Biochemist: How does a small protein grip a site that mixes oily side chains with charged and polar ones, which are costly to strip of water? The target is a sucrose-phosphatase C-terminal domain-containing protein from Sulfidibacter corallicola.

Target sequence: MEYQVRQEILDLHRFFQDWFNGVLPKNAASVQRLDRALNPQFRIVSPHGILTEKPRLMEGIEQAHGVHAGKGFRIWIDNVTCRQLSPDLMLATYEEWQESEGTKRGRVSSALFQKQVTAPNQVTWLHVHETWLPQSP

Starting minibinder: MRRRRRDDDFEEVIDLFEMLVEAVREGGDDDELRELLEKIARHFGDMSKKEWKEVWELMDEIKEDPDDDEKAKKLLQLLRRRFYTSIFA

A model of the two together, with the target as the first chain:
């Protein structure tokens, strides 16, 4: 399970990088990568403390297409750790770093994954909670 | 003081964007616009000074031609796109 979770973290953030850069076609086929990854009950708490559920995320993904195009936008993942909670549940903690126009900012995320054979990498995202990493004094 | 539920906060932020656009079109004074922008800025910790300059430039364009729906739509879209992006990654 840990291999699949590590790969899913990398693959979904590559999807977001390509989507925000406008590299992927703005269509339903491209969006299916996100839809297939997210558990129907998926929830995310942003670094600003805003809770968002899957239906609202799927409605908003089109609006985010190409938002960072032409800005040297990059996402990378660092320091992934995994804890097996049960045979079918895994908690991961990782850093997500973004760079745009030479400015860099990071978040630390806790993500809960559930086994799902039909999902990309055979795991679904069930919940994410994110916090900003310190930026400056 | 009672904390708000976080799903209610999402709609409140969307409403703030619409309130800002309307206030600019109605010729809101600088203090009113600054107050709305400060409320919005609490939800955009990852926007740069350059990106905020783009917001200010659109606001000035709307003030010059308040009946131009396209400029108002652009500002609203810019704010919404950045907000959704901050949620996803």
């Amino acid at each position: 399970m840990e291999y699949q979770v590590r790969q899913e973290i990398l693959d979904l953030h590559r999807f977001f990088q390509d989507w925000f850069n406008g590299v992927l076609p703005k269509n339903a086929a491209s969006v299916q990568r996100l839809d297939r990854a997210l558990n129907p009950q998926f929830r995310i708490v942003s670094p600003h403390g805003i809770l968002t559920e899957k239906p609202r995320l799927m409605e908003g993904i089109e609006q985010a297409h190409g938002v960072h195009a032409g800005k040297g936008f990059r996402i990378w993942i660092d320091n992934v750790t995994c804890r097996q909670l049960s045979p079918d549940l895994m908690l991961a903690t990782y850093e997500e770093w973004q760079e745009s126009e030479g400015t860099k900012r990071g978040r630390v995320s806790s993500a809960l994954f559930q086994k799902q054979v039909t999902a990309p990498n055979q795991v679904t995202w069930l919940h994410v909670h994110e916090t900003w990493l310190p930026q400056s004094p | 003081m009672r904390r708000r539920r976080r799903d209610d906060d999402f709609e409140e932020v969307i409403d703030l964007f619409e309130m800002l656009v309307e206030a600019v079109r109605e010729g809101g004074d600088d203090d009113e616009l600054r107050e709305l922008l400060e409320k919005i800025a609490r939800h955009f910790g990852d926007m740069s000074k350059k990106e905020w300059k783009e917001v200010w430039e659109l606001m000035d364009e709307i003030k010059e031609d308040p009946d131009d729906d396209e400029k108002a739509k652009k500002l609203l879209q810019l704010l919404r796109r950045r907000f959704y992006t901050s949620i996803f990654a």

Structural biologist: It has to cover the oily patches while giving buried polar groups partners. All structures here are computed, and effects on binding are inferred from those models rather than measured.

Biochemist: Round one puts proline in place of the binder's Asp9, which has no steady contact, and glycine in place of Lys50, which forms a salt bridge with target Glu101.

Structural biologist: The pair is predicted to boost binding and becomes the current lead. Gly50 loses the bridge, Pro9 grazes target Ile50, and binder Asp8 pairs with target Arg56. Proline may steady its loop, but neither mutation can be credited alone.

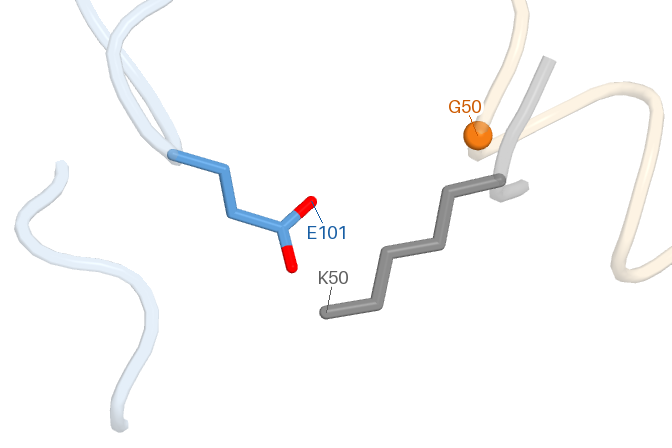
Glycine in place of Lys50 near target Glu101, with the old side chain gray, the new orange and target residues blue. Each close-up shows one of several predicted models, with close polar atoms joined by dashes; the discussion ignores those that don't recur across predictions.

Biochemist: What about glycine in place of Ser86, in helix 4, whose backbone hydrogen-bonds to target Arg107?

Structural biologist: The calculation disfavors it, so serine stays. The bond survives, leaving the contacts no explanation to offer; flexible glycine may loosen the helix.

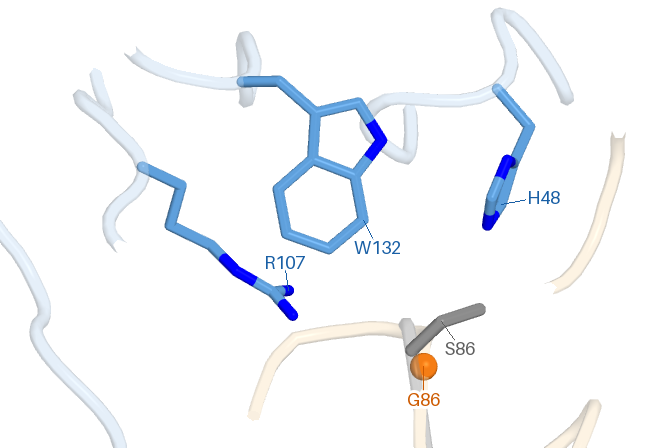
Glycine in place of Ser86, with target His48, Arg107 and Trp132.

Biochemist: Next door, methionine in place of Ile87, which lightly brushes target residues including Ile44, Thr52 and Leu57?

Structural biologist: Predicted binding hardly changes, and isoleucine remains. Methionine rests against Thr52 while binder Phe10 loses target Ile50, perhaps an even trade.

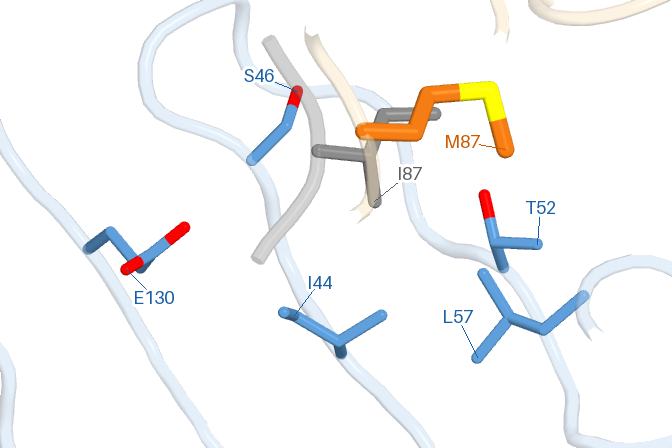
Methionine in place of Ile87, with target Ile44, Thr52 and Leu57.

Biochemist: And asparagine in place of His43, in helix 2, whose backbone bonds to target His48?

Structural biologist: The calculation is indifferent, so histidine stays. That bond needs no particular side chain and persists. A new backbone bond from binder Asp46 to target Arg105 apparently adds little.

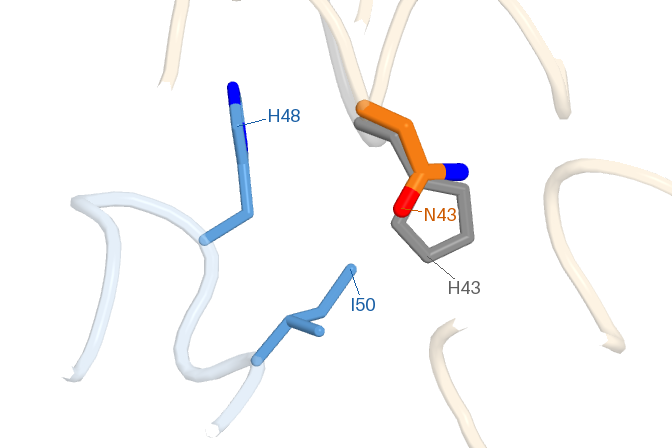
Asparagine in place of His43, with target His48 and Ile50.

Biochemist: Round five has valine in place of Asp46, a loop residue lying against target Trp132.

Structural biologist: This is expected to be a stronger binder and becomes the current lead. Valine nestles among target Phe73, Gln98, Ser100, Thr103 and Lys104, probably because it is easier to bury than a carboxylate. Binder Phe44 gains a backbone bond to target Arg105, and binder Glu51 bonds to target His68 and Ser100, though binder His43 loses its backbone bond.

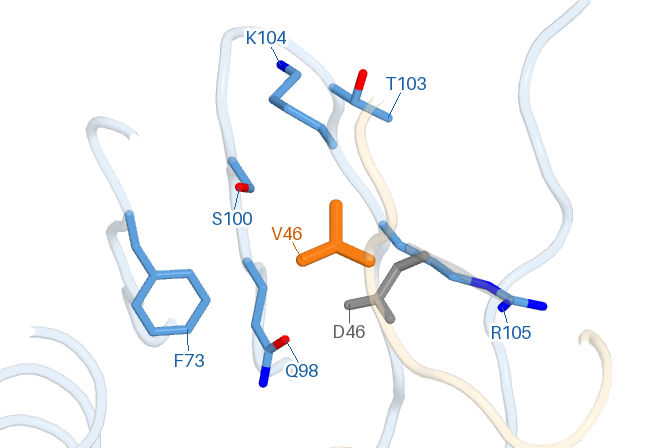
Valine in place of Asp46, the old binder overlaid on the new pose, with target Phe73, Gln98 and Thr103.

Biochemist: How about alanine in place of Thr85, in helix 4, which touches target Phe20 and Val67?

Structural biologist: It is favored by the calculation and carried forward. Alanine keeps only Phe20, so added contact is not the explanation. A small residue that readily forms helices may seat this segment better.

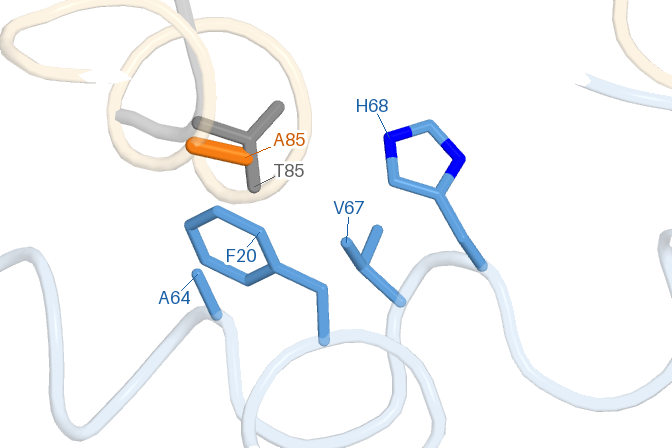
Alanine in place of Thr85, with target Phe20 and Val67.

Biochemist: Now phenylalanine in place of Glu54, and tyrosine in place of Phe88. Glu54, in helix 3, pairs with target Lys71. Phe88, in the tail, by now occupies a pocket of target Leu12, Phe16, Phe42, Ile44, Leu57, Trp125 and Val128.

Structural biologist: Together they are predicted to diminish binding, and both are dropped. Phe54 finds no steady partner, and Tyr88 retains only Phe16. The oily pocket may resist a hydroxyl, but the lost salt bridge could also matter.

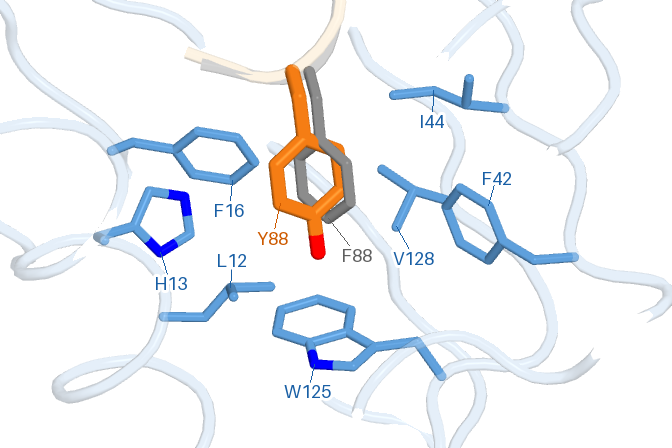
Tyrosine in place of Phe88, with target Phe16, Phe42 and Trp125.

Biochemist: What of tyrosine in place of Arg81? This helix 4 arginine bonds to the backbone of target Gln63 and His65 and touches Val67.

Structural biologist: Expected binding is about the same, so arginine remains. The ring lies against target Gln63, Ala64 and Val67, and that packing may offset the lost hydrogen bonds.

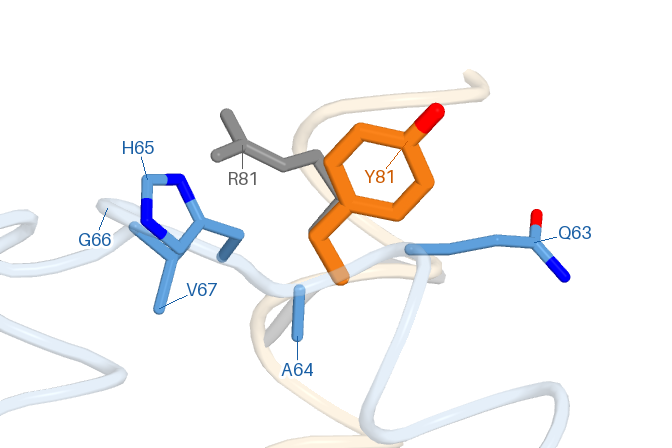
Tyrosine in place of Arg81, with target Gln63, Ala64 and Val67.

Biochemist: Round nine puts asparagine in place of Glu51, in helix 3. The glutamate bonds to target His68 and Ser100 and touches Lys71, but sits near the target's negative Glu101.

Structural biologist: The result is expected to be a weaker binder and is set aside. Asparagine meets target Thr103 instead, and binder Val46 loses target Phe73. Removing the repulsion apparently cannot compensate for a shorter reach.

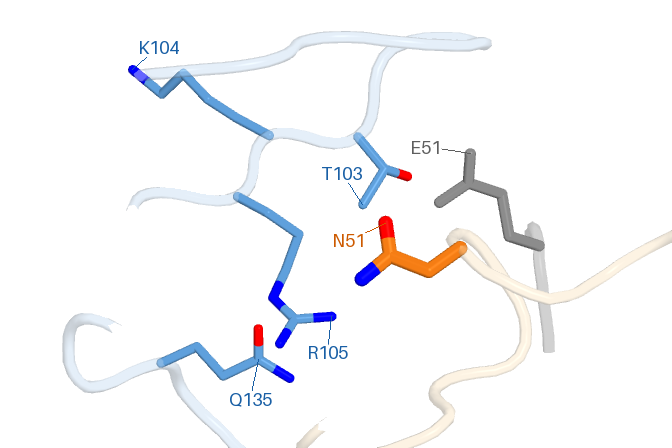
Asparagine in place of Glu51, the old binder overlaid on the new pose, with target Thr103, Lys104 and Arg105.

Biochemist: And isoleucine in place of Ala85, which rests on target Phe20?

Structural biologist: The calculation strongly disfavors it, so alanine stays. Isoleucine adds target Ala64, Val67 and His68, while binder Glu54 loses its salt bridge. With threonine also less favored than alanine, a bulky, branched residue probably crowds this spot. More contact need not mean a better fit.

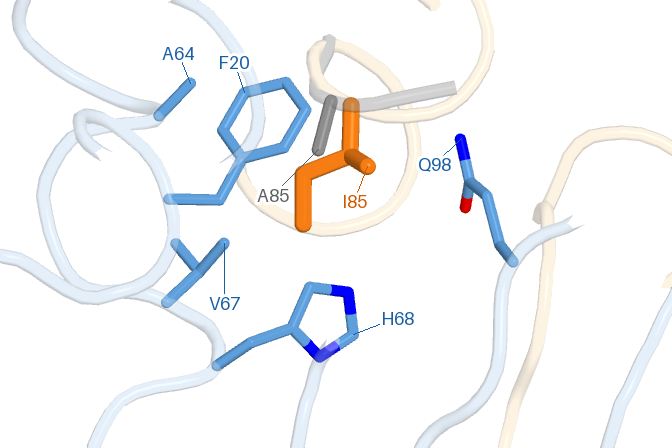
Isoleucine in place of Ala85, with target Phe20, Ala64, Val67 and His68.

Biochemist: In helix 1, isoleucine in place of Val13, which just reaches target Ile50?

Structural biologist: That is predicted to diminish binding, and valine is retained. Isoleucine meets Ile50 more fully, but contacts with target His48 shift among binder residues, and binder Glu51 loses its bond to target Ser100. The extra bulk may nudge the binder, though the cause is unclear.

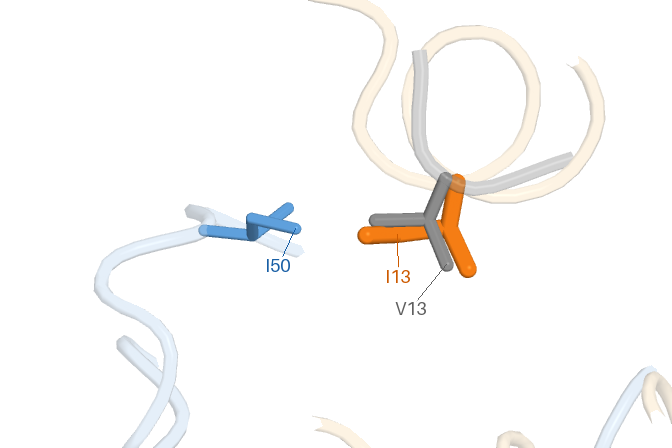
Isoleucine in place of Val13, with target Ile50.

Biochemist: Next is tyrosine in place of His43, which now leans on target His48.

Structural biologist: Favored by the calculation, this becomes the current lead. Tyrosine covers target His48 and Ile50 and restores the backbone bond. Binder Phe83 and Ser86 also engage His48 as binder Arg42 lets go. Since asparagine made little difference earlier, the larger ring is plausibly what helps.

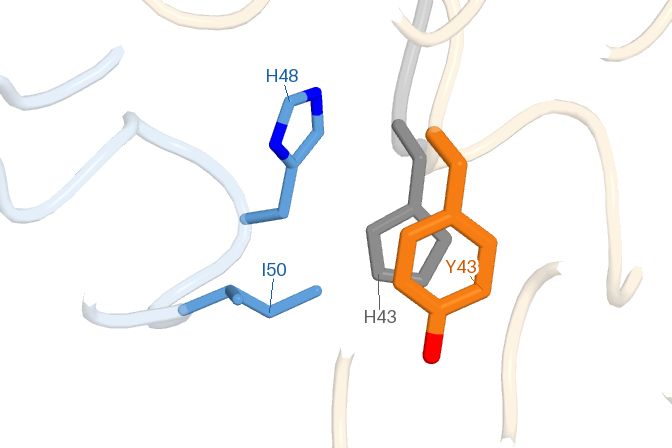
Tyrosine in place of His43, with target His48 and Ile50.

Biochemist: Round thirteen combines tyrosine in place of Phe10 with methionine in place of Glu51. Phe10, in helix 1, touches target Arg56, while Glu51 contacts target His68, Lys71 and Ser100.

Structural biologist: The combination is predicted to boost binding, and both join the current lead. Tyr10 keeps Arg56, adds target Ile50 and hydrogen-bonds to target Thr52. Met51 lies against glutamate's former partners, suggesting that length matters more than charge there. Binder Glu11 loses its bridge to Arg56. Either mutation could account for the gain.

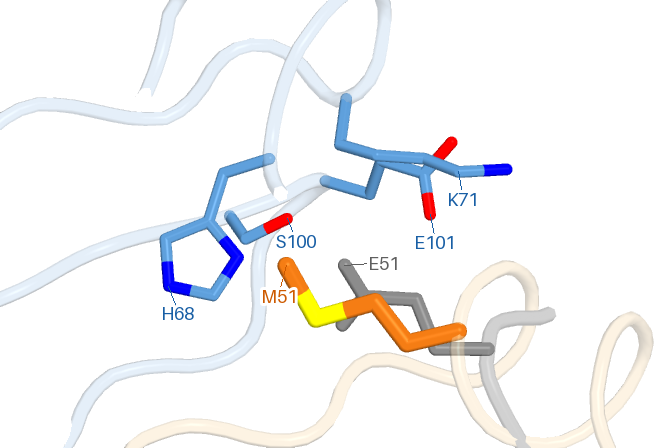
Methionine in place of Glu51, with target His68, Lys71, Ser100 and Glu101.

Biochemist: What about serine in place of Asp8, the loop partner of target Arg56, with leucine in place of Ala89? That terminal alanine touches target Phe16 and makes a backbone bond to target Gln98.

Structural biologist: A much weaker binder is expected, so neither is kept. Ser8 loses the salt bridge. Leu89 enters the pocket used by binder Phe88, which picks up target Gly60 and Ile61. Competition for the pocket, the missing charge pair or both may be responsible.

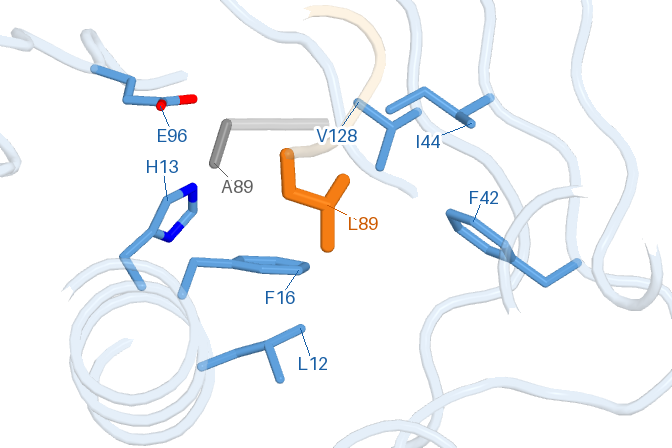
Leucine in place of Ala89, with target Leu12, Phe16, Phe42 and Val128.

Biochemist: And tyrosine in place of Arg82, in helix 4, which touches and hydrogen-bonds to target His68 and the Val67 backbone?

Structural biologist: It is disfavored by the calculation, and arginine stays. Tyrosine keeps only packing against Val67, probably because its rigid ring cannot reproduce arginine's flexible array of hydrogen-bond donors.

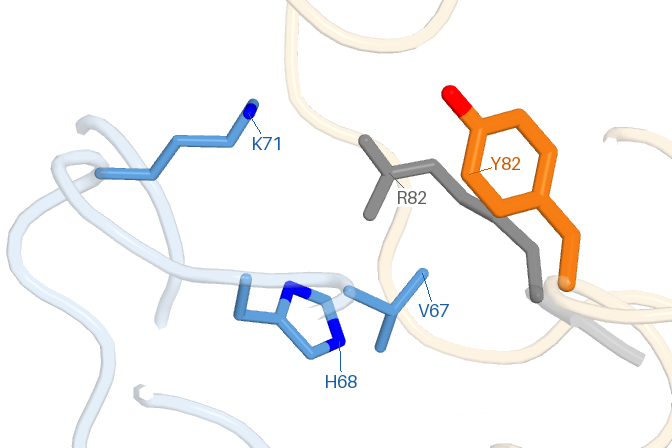
Tyrosine in place of Arg82, with target Val67, His68 and Lys71.

Biochemist: How does methionine in place of Phe88 fare, in the target's oily pocket?

Structural biologist: Modelled binding is essentially level, so phenylalanine remains. Methionine holds target Phe16, Phe42, Ile44, Leu57 and Trp125 but misses Leu12 and Val128. The pocket seems to need nonpolar bulk more than an aromatic ring.

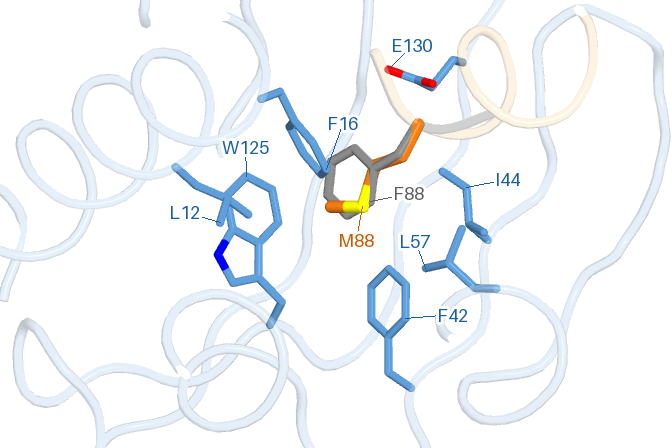
Methionine in place of Phe88, with target Phe16, Phe42, Leu57 and Trp125.

Biochemist: Which design comes out best overall?

Structural biologist: The lead from round thirteen, predicted to bind far better than the start. It carries Pro9, Tyr10, Tyr43, Val46, Gly50, Met51 and Ala85.

Its sequence: MRRRRRDDPYEEVIDLFEMLVEAVREGGDDDELRELLEKIARYFGVMSKGMWKEVWELMDEIKEDPDDDEKAKKLLQLLRRRFYASIFA

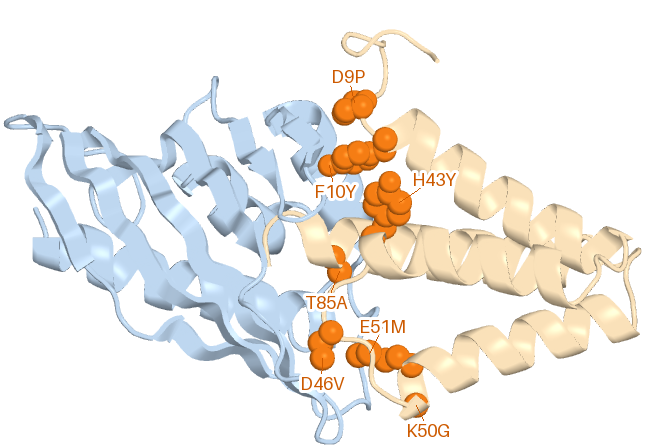
The final complex, with the target pale blue, the binder pale orange and side chains that differ from the start as orange spheres.

Biochemist: So what does this target want from a binder?

Structural biologist: The predictions favor phenylalanine or methionine at binder position 88 for the oily pocket, a small residue at 85 against target Phe20, and valine at 46 beside target Phe73. They also favor tyrosine at 43 over target His48, and arginine at 82 to bond with target Val67 and His68. Tyrosine at 10 with methionine at 51 is supported only as a pair, as is proline at 9 with glycine at 50.

They argue against branched bulk at 85, glycine at 86, isoleucine at 13, asparagine at 51 and tyrosine at 82. Less certainly, since those mutations came in pairs, they discourage a hydroxyl at 88, a large residue at 89, and giving up the acids at 8 and 54 that face target Arg56 and Lys71.